# Designing a nanobody against a ubiquitin-like domain-containing protein

The target is a ubiquitin-like domain-containing protein from Lymnaeoidea.

Target sequence: MMSGDAVRYCRIEFHCQINQRTISLHQADCGTLTRIMNLKKDLENVFGLPPDQQEWYIREIQLHNEQNLQYYGIKDNSGNRNPFKIFVKNR

Starting nanobody, numbered sequentially rather than by an antibody scheme: QVQLVESGGGLVQAGGSLRLSCAASGSISNIKMRGWYRQAPGKQRELVAAISEHDMIIYADSVKGRFTLSRDNAKNTVYLQMNSLKPEDTAVYYCNVRLDRDYWGQGTQVTVSS

In silico complex, binder last:
């Protein structure tokens, strides 16, 4: 029935901010059903922040570690030129 | 002991395509990251594309939208599909597998002529 290729991906542009300034942009394809904690672990070296210091936001909504991107309505955007934007703040 | 077998490099005209393969064998449990880096003459080795143990795929800004990383877990192989190649993509491309340390392939030359 379902193969190992059933993982759905979304293209995310991460806007990393320090002191309310965007210091870097990173683009990744993220599994929509992957726990956000595991996504944060994968990006620890990219952001230079351990997962417990990464606060992720879409607009004004904070994304919580135990949820996945699909929970927040983020779907596969294959063929869409606009990646979803996630803001990463150090707290 | 980890062994990496790379293939797929070569000479191609600008706008063309190439597909790189990297098969991993040996003691390959607990792979944290695997993918491709490249190094052009006089430049430092840079990440091109990598996939994590949690299926995140990260691309360098310079290759976004043109390169696609994929994998075949049954064969322990990752592929890099390179489309819309530009002369600035000319480099030696290295397969990488991160376990307890980084393991590297011998490198394969990609040359894009104008």
């Amino acid at each position: 029935m379902m193969s190992g290729d059933a993982v759905r991906y979304c293209r995310i542009e991460f806007h990393c901010q320090i002191n309310q300034r965007t210091i870097s942009l990173h683009q990744a394809d993220c599994g929509t059903l992957t726990r956000i904690m595991n996504l944060k672990k994968d990006l620890e070296n990219v952001f230079g922040l351990p997962p417990d210091q990464q606060e992720w936001y879409i607009r004004e909504i904070q994304l919580h570690n135990e949820q996945n991107l699909q929970y927040y309505g983020i779907k596969d955007n294959s063929g869409n030129r606009n990646p979803f934007k996630i803001f990463v703040k150090n707290r | 002991q980890v062994q990496l077998v790379e293939s797929g490099g070569g000479l191609v005209q600008a706008g063309g395509s190439l597909r790189l393969s990297c098969a991993a064998s040996g003691s390959i449990s607990n792979i944290k990251m695997r993918g491709w880096y490249r190094q052009a003459p006089g430049k430092q080795r840079e990440l091109v594309a990598a996939i994590s143990e949690h299926d995140m795929i990260i691309y360098a800004d310079s290759v976004k939208g043109r390169f696609t990383l994929s994998r075949d877990n049954a064969k322990n192989t990752v592929y890099l599909q390179m489309n819309s190649l530009k002369p600035e993509d000319t480099a030696v491309y290295y397969c990488n597998v991160r376990l307890d340390r980084d393991y590297w392939g011998q490198g394969t030359q990609v040359t894009v002529s104008s």

Every structure and binding outcome described here is computed, not measured.

## CDR1

Problem: May I ask whether p.Asn30Asp is bad news for binding?

Solution: Neither good nor bad, by prediction. Binder position 30 makes no lasting target contact as either amide or acid. The starting design remains the incumbent, the best design so far, on which each trial builds.

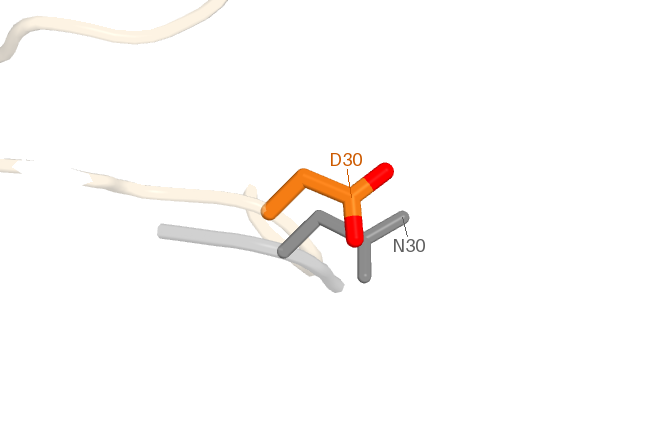
Replacement p.Asn30Asp, old side chain gray and new orange, with no target residue (otherwise blue) near enough to draw. In every panel, a dashed line is a polar contact in that particular model; some don't hold up in repeat predictions, and the text doesn't count them.

Problem: Would p.Ser29Phe + p.Arg34Leu help or hurt the interaction?

Solution: Help, the prediction says, and both enter the incumbent. Neither position steadily touches the target before or after, so the benefit is probably indirect, and neither replacement can take individual credit. Elsewhere, binder His54 gains a backbone hydrogen bond to target Asp42, and binder Arg98 settles against target Asn45, while binder Asp55 loses its backbone bond to target Tyr9.

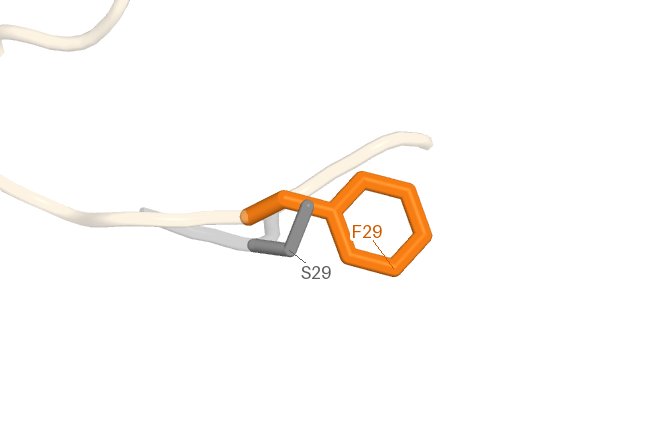
Replacement p.Ser29Phe, with the old binder overlaid on the new pose and no target residue within drawing range.

## CDR2 against the target's helix and strand

Problem: Is the p.Ile58Leu variant a weaker or stronger partner?

Solution: Apparently neither, as modelled, so the incumbent keeps Ile58. Both hydrophobic isomers rest against target Leu43, and leucine's added contact with target Ala28 brings no evident benefit.

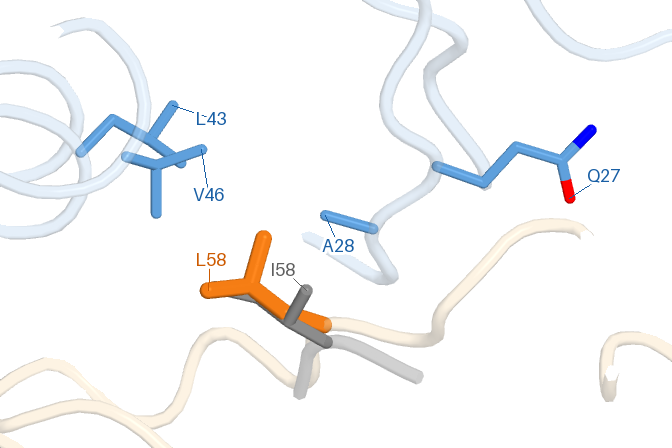
Replacement p.Ile58Leu beside target Gln27, Ala28, Leu43 and Val46.

Problem: Does p.Ser52Asn make this a weaker binder?

Solution: Yes, far weaker by prediction. Binder Ser52 nestles against target Asp42 and hydrogen-bonds to it, whereas the variant cannot be placed reliably. The site may have room only for a small polar group.

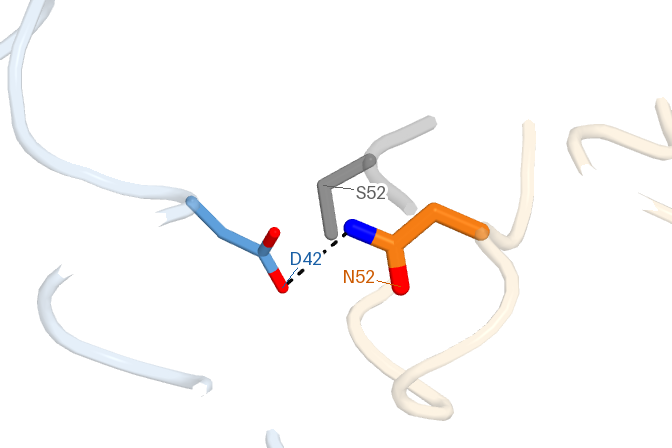
Replacement p.Ser52Asn beside target Asp42.

Problem: Might p.Met56Ile be bad news for binding?

Solution: Yes, predicted binding declines. Binder Met56 lies against target Ala28, Cys30, Leu39 and Leu43, bridging strand and helix. Isoleucine touches only the target helix, at Leu39, Asp42 and Leu43. Its branch next to the backbone may fit poorly here.

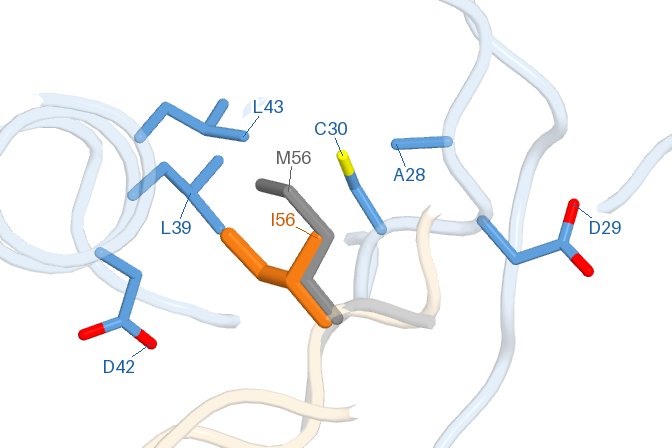
Replacement p.Met56Ile among target Ala28, Cys30, Leu39, Asp42 and Leu43.

Problem: Would p.Met56Tyr + p.Ile57Lys help or hurt?

Solution: Hurt, and badly, in the prediction. The incumbent has Met56 in that hydrophobic patch and Ile57 paired backbone to backbone with target Asp29; the variant finds no convincing placement. Ring bulk or added charge could be responsible, but this trial cannot separate them.

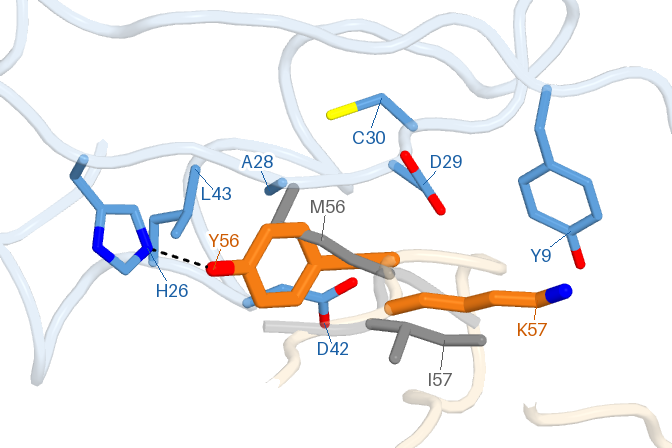
Replacements p.Met56Tyr + p.Ile57Lys near target Tyr9, Ala28, Asp29 and Leu43.

## CDR3 and CDR2

Problem: Is the p.Asp102Ser variant a weaker or stronger partner?

Solution: Stronger, it appears from the prediction, and it becomes the incumbent. Neither residue at this CDR3 position holds a persistent target contact, so contacts do not explain the gain.

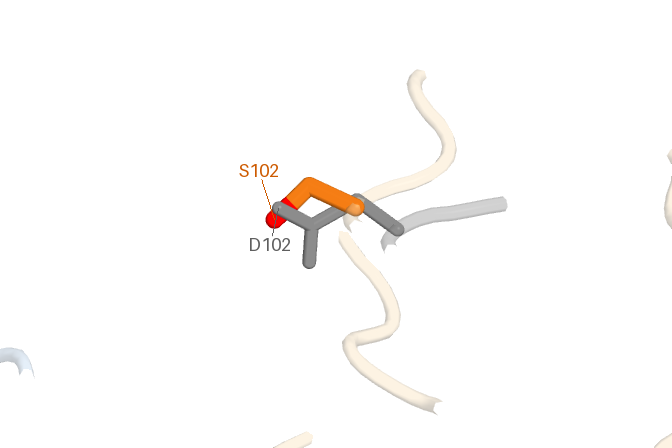
Replacement p.Asp102Ser, with no target residue near enough to show.

Problem: Does p.His54Asn weaken the binder?

Solution: Yes, modelled binding is weaker. In CDR2, His54 lies against target Asn38 and Asp42 and hydrogen-bonds to both. Asparagine keeps a bond to target Asp42 and touches target Thr34, but lets go of Asn38. New contacts from binder Met33 to target Asp42 and binder Leu47 to target Val46 apparently cannot compensate.

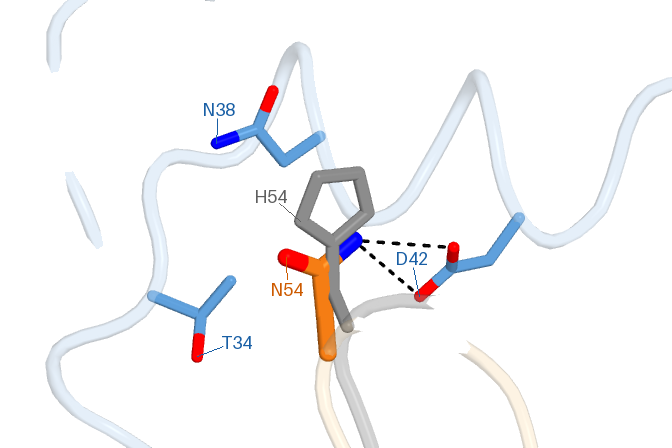
Replacement p.His54Asn beside target Thr34, Asn38 and Asp42.

Problem: If you don't mind my asking, is p.His54Gln bad news?

Solution: Yes, very bad news for predicted binding. No dependable complex emerges to replace histidine's hold on target Asn38 and Asp42. Since both amides fall short, the ring's shape probably matters alongside its hydrogen bonding.

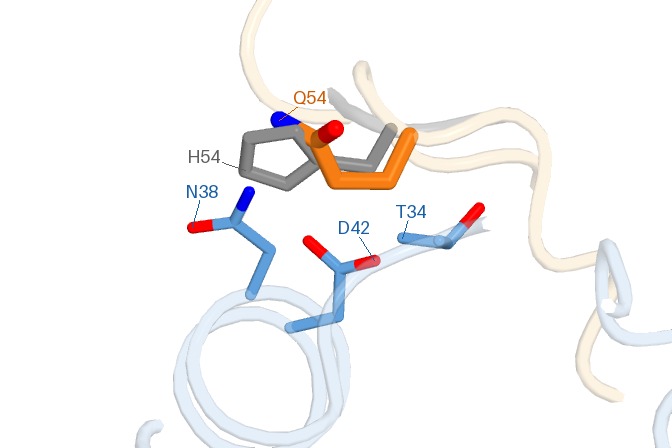
Replacement p.His54Gln beside target Thr34, Asn38 and Asp42.

Problem: Would p.Tyr59Gln help or hurt the interaction?

Solution: Hurt, as computed. Binder Tyr59 in CDR2 pairs its backbone with that of target Gln27, while glutamine only grazes target Arg11, Gln27 and Asp29. Binder His54 also loses hydrogen bonds, and binder Lys64 nears the similarly positive target Arg11. The ring may help hold the binder's backbone in position.

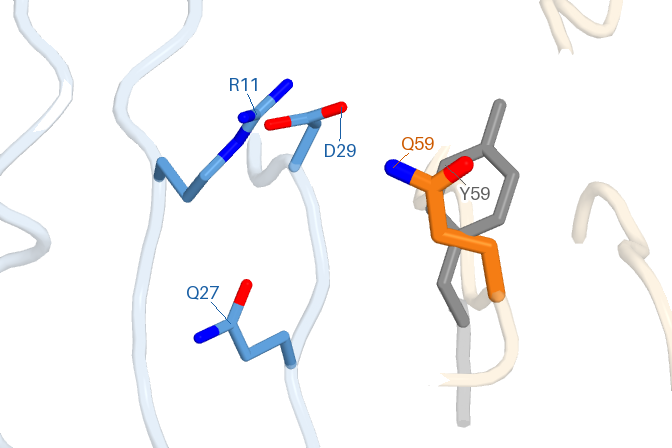
Replacement p.Tyr59Gln near target Arg11, Gln27 and Asp29.

Problem: Is the p.Met56Asp variant a weaker or stronger partner?

Solution: Much weaker, the prediction suggests. Methionine's contacts with target Ala28, Cys30, Leu39 and Leu43 give way to an uncertain arrangement. Burying a charge among these nonpolar groups is probably too costly.

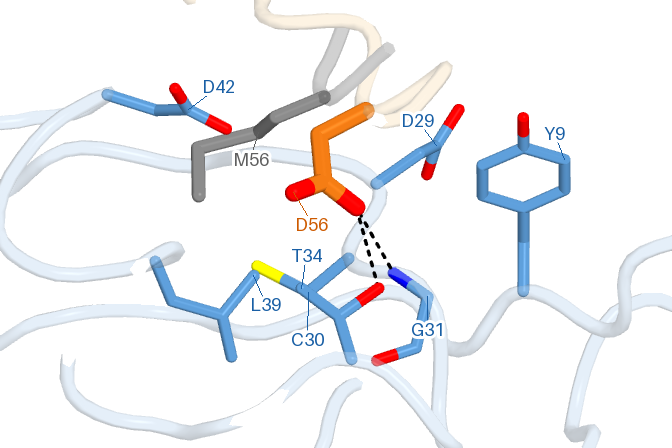
Replacement p.Met56Asp near target Asp29, Cys30, Leu39 and Asp42.

Problem: Does p.Arg98Leu make this a weaker binder?

Solution: Yes, it is expected to be far weaker. Arg98 in CDR3 leans on target Asn45, and the leucine variant has no trustworthy placement. Arginine's reach or positive charge may be needed.

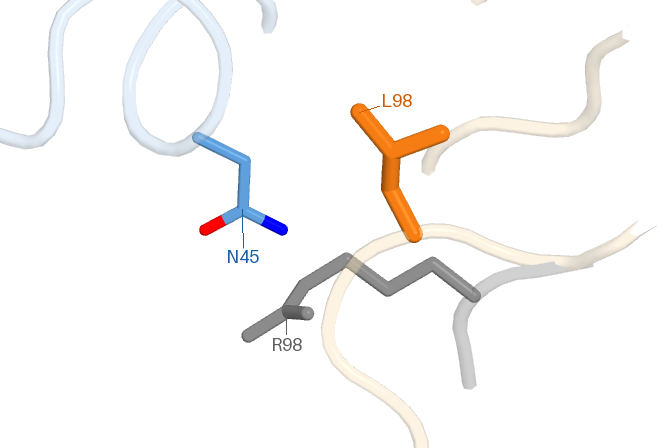
Replacement p.Arg98Leu beside target Asn45.

## The patch around target Leu43

Problem: May I ask whether p.Met56Leu is bad news for binding?

Solution: No, the predicted news is good, and Leu56 joins the incumbent. Leucine touches target Asp42 and Leu43, giving up Ala28, Cys30 and Leu39, and the binder shifts. Its Asp55 now meets target Val7 and Tyr9, while its His54 trades backbone-mediated bonds with target Asn38 and Asp42 for one with Thr34. The gain may come from this reseating.

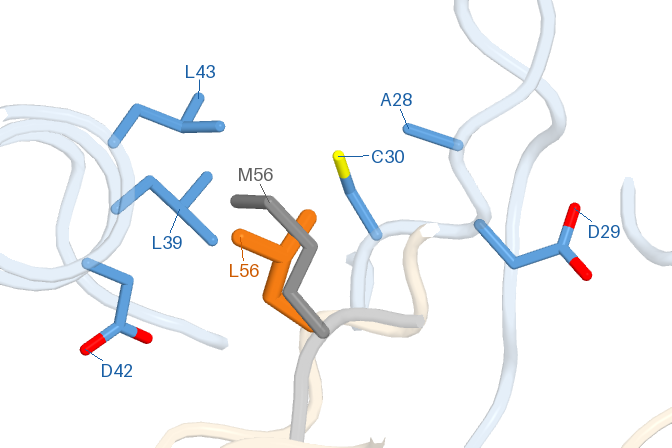
Replacement p.Met56Leu among target Ala28, Cys30, Leu39, Asp42 and Leu43.

Problem: Would p.Leu56Ile help or hurt?

Solution: Hurt, severely, by prediction. Isoleucine keeps target Asp42 and Leu43 and adds Cys30 and Leu39. However, binder Asp55 loses target Val7 and its backbone pairing with target Gly31. Branching beside the backbone again seems unsuitable, even though the side chain touches more of the target.

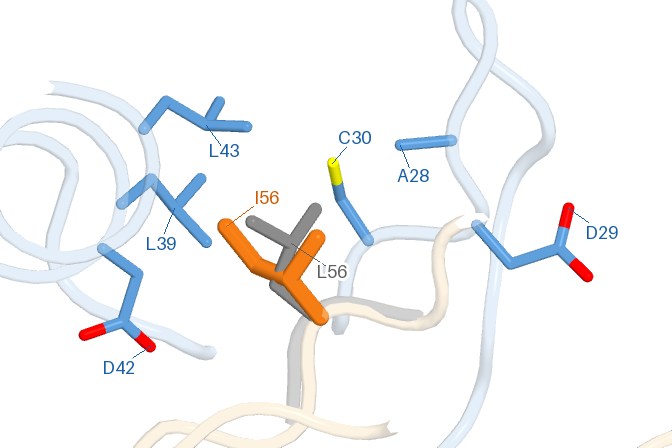
Replacement p.Leu56Ile among target Cys30, Leu39, Asp42 and Leu43.

Problem: Is the p.Leu56Tyr variant a weaker or stronger partner?

Solution: Far weaker, as modelled. Tyrosine retains leucine's partners, reaches target Ala28 and hydrogen-bonds to target His26. Yet binder Ile58 leaves target Leu25, and binder Tyr59 loses its backbone bond with target Gln27. The large ring may push neighbouring contacts apart.

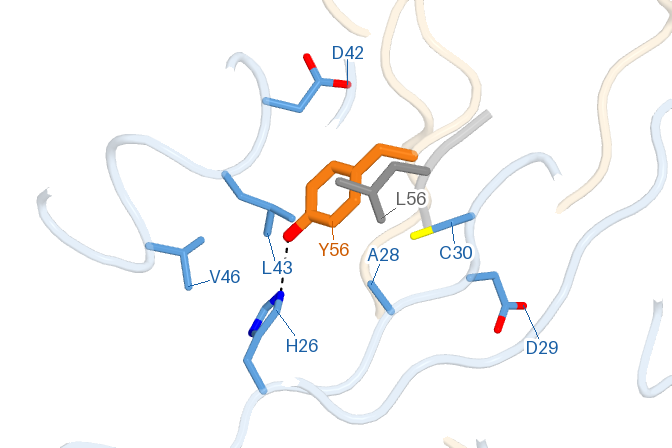
Replacement p.Leu56Tyr among target His26, Ala28, Asp42 and Leu43.

## Around target Asp42

Problem: Does p.Met33Phe weaken the binder?

Solution: No, it is predicted to strengthen it, and the incumbent takes Phe33. Methionine at this CDR1 position has no consistent target contact, whereas phenylalanine rests against target Asp42. A rigid ring plausibly offers a steadier surface than a flexible chain.

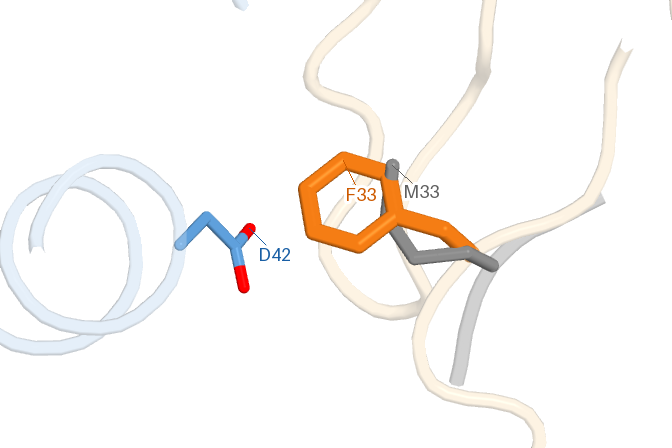
Replacement p.Met33Phe beside target Asp42.

Problem: Is p.Ser52Asn bad news for this incumbent, may I ask?

Solution: Yes, computed binding falls sharply. Asparagine keeps serine's hydrogen bond to target Asp42 but not its close fit. The binder moves, its Phe33 leaving target Asp42 and its Ile58 leaving target Leu25, which again suggests limited room.

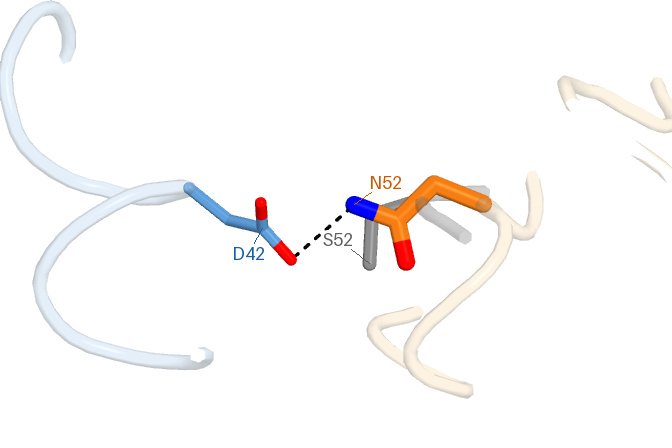
Replacement p.Ser52Asn next to target Asp42.

## Along the target's strand edge

Problem: Would p.Asp55His + p.Tyr59Gln help or hurt?

Solution: Hurt, according to the prediction. Binder position 55 keeps its contacts with target Val7, Tyr9 and Gly31. Binder Gln59 retains the backbone bond to target Gln27 but loses tyrosine's packing there, and a new salt bridge from binder Arg98 to target Asp42 does not rescue the design. The earlier trial makes p.Tyr59Gln a suspect, though p.Asp55His is untested alone.

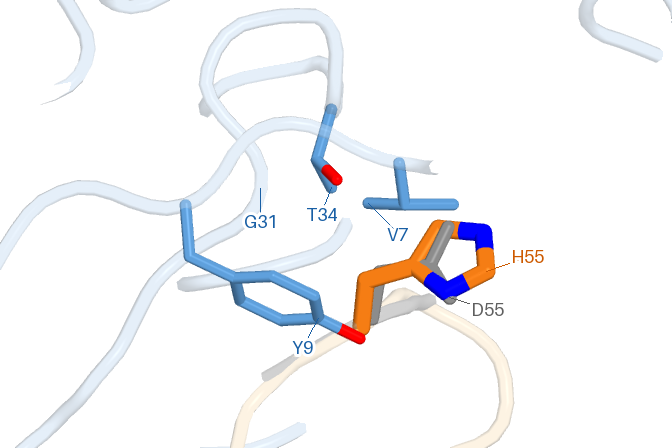
Replacement p.Asp55His near target Val7, Tyr9, Gly31 and Thr34.

Problem: Is the p.Ile57Arg variant a weaker or stronger partner?

Solution: Much weaker, it appears in the model. Arginine preserves the backbone bond with target Asp29 but loses isoleucine's packing against target Tyr9 and Asp29. Binder Phe33 also parts from target Asp42. A compact hydrophobic group seems to suit this spot better than a positive charge, despite the nearby acid.

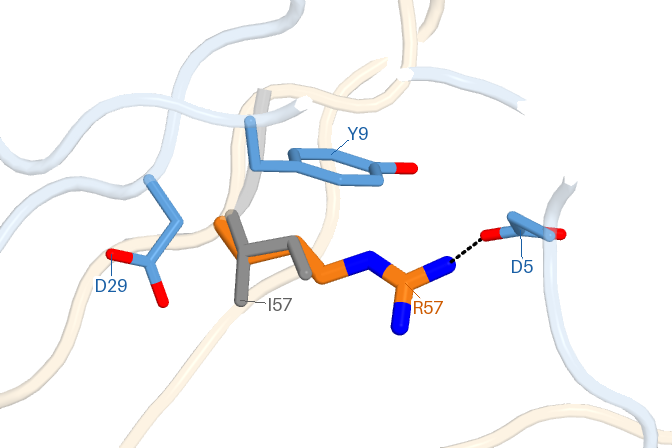
Replacement p.Ile57Arg near target Asp5, Tyr9 and Asp29.

## What this target wants

The best design carries p.Ser29Phe + p.Met33Phe + p.Arg34Leu + p.Met56Leu + p.Asp102Ser and is predicted to bind far better than the start.

Final sequence: QVQLVESGGGLVQAGGSLRLSCAASGSIFNIKFLGWYRQAPGKQRELVAAISEHDLIIYADSVKGRFTLSRDNAKNTVYLQMNSLKPEDTAVYYCNVRLDRSYWGQGTQVTVSS

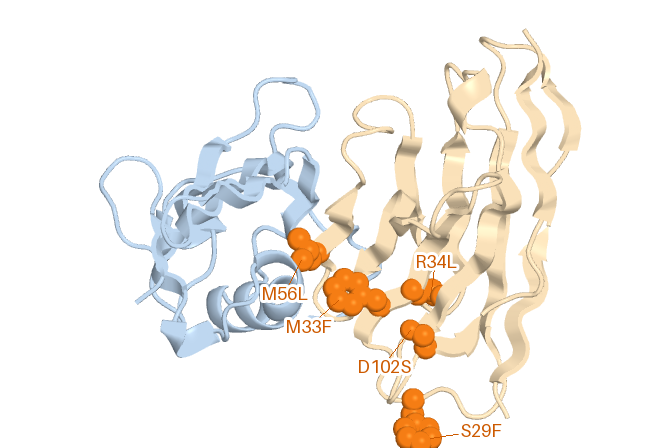
The final complex, target pale blue and binder pale orange, with side chains that differ from the start as orange spheres.

The predictions favor an interface carried by CDR2. Binder Asp55, Ile57 and Tyr59 pair their backbones with target Gly31, Asp29 and Gln27, with isoleucine preferred at 57 and tyrosine at 59. Around target Asp42, they favor the binder's small Ser52 and the rings of His54 and Phe33. Binder position 56 does best with leucine against target Leu43, while 58 accepts either isoleucine or leucine where tested.

The predictions also favor keeping binder Arg98, Ser102 and the Phe29 and Leu34 pair, although none steadily contacts the target in the final complex. In the binder, they argue against acid, aromatic bulk or branching beside the backbone at 56, amides at 52, 54 and 59, arginine at 57, and leucine at 98.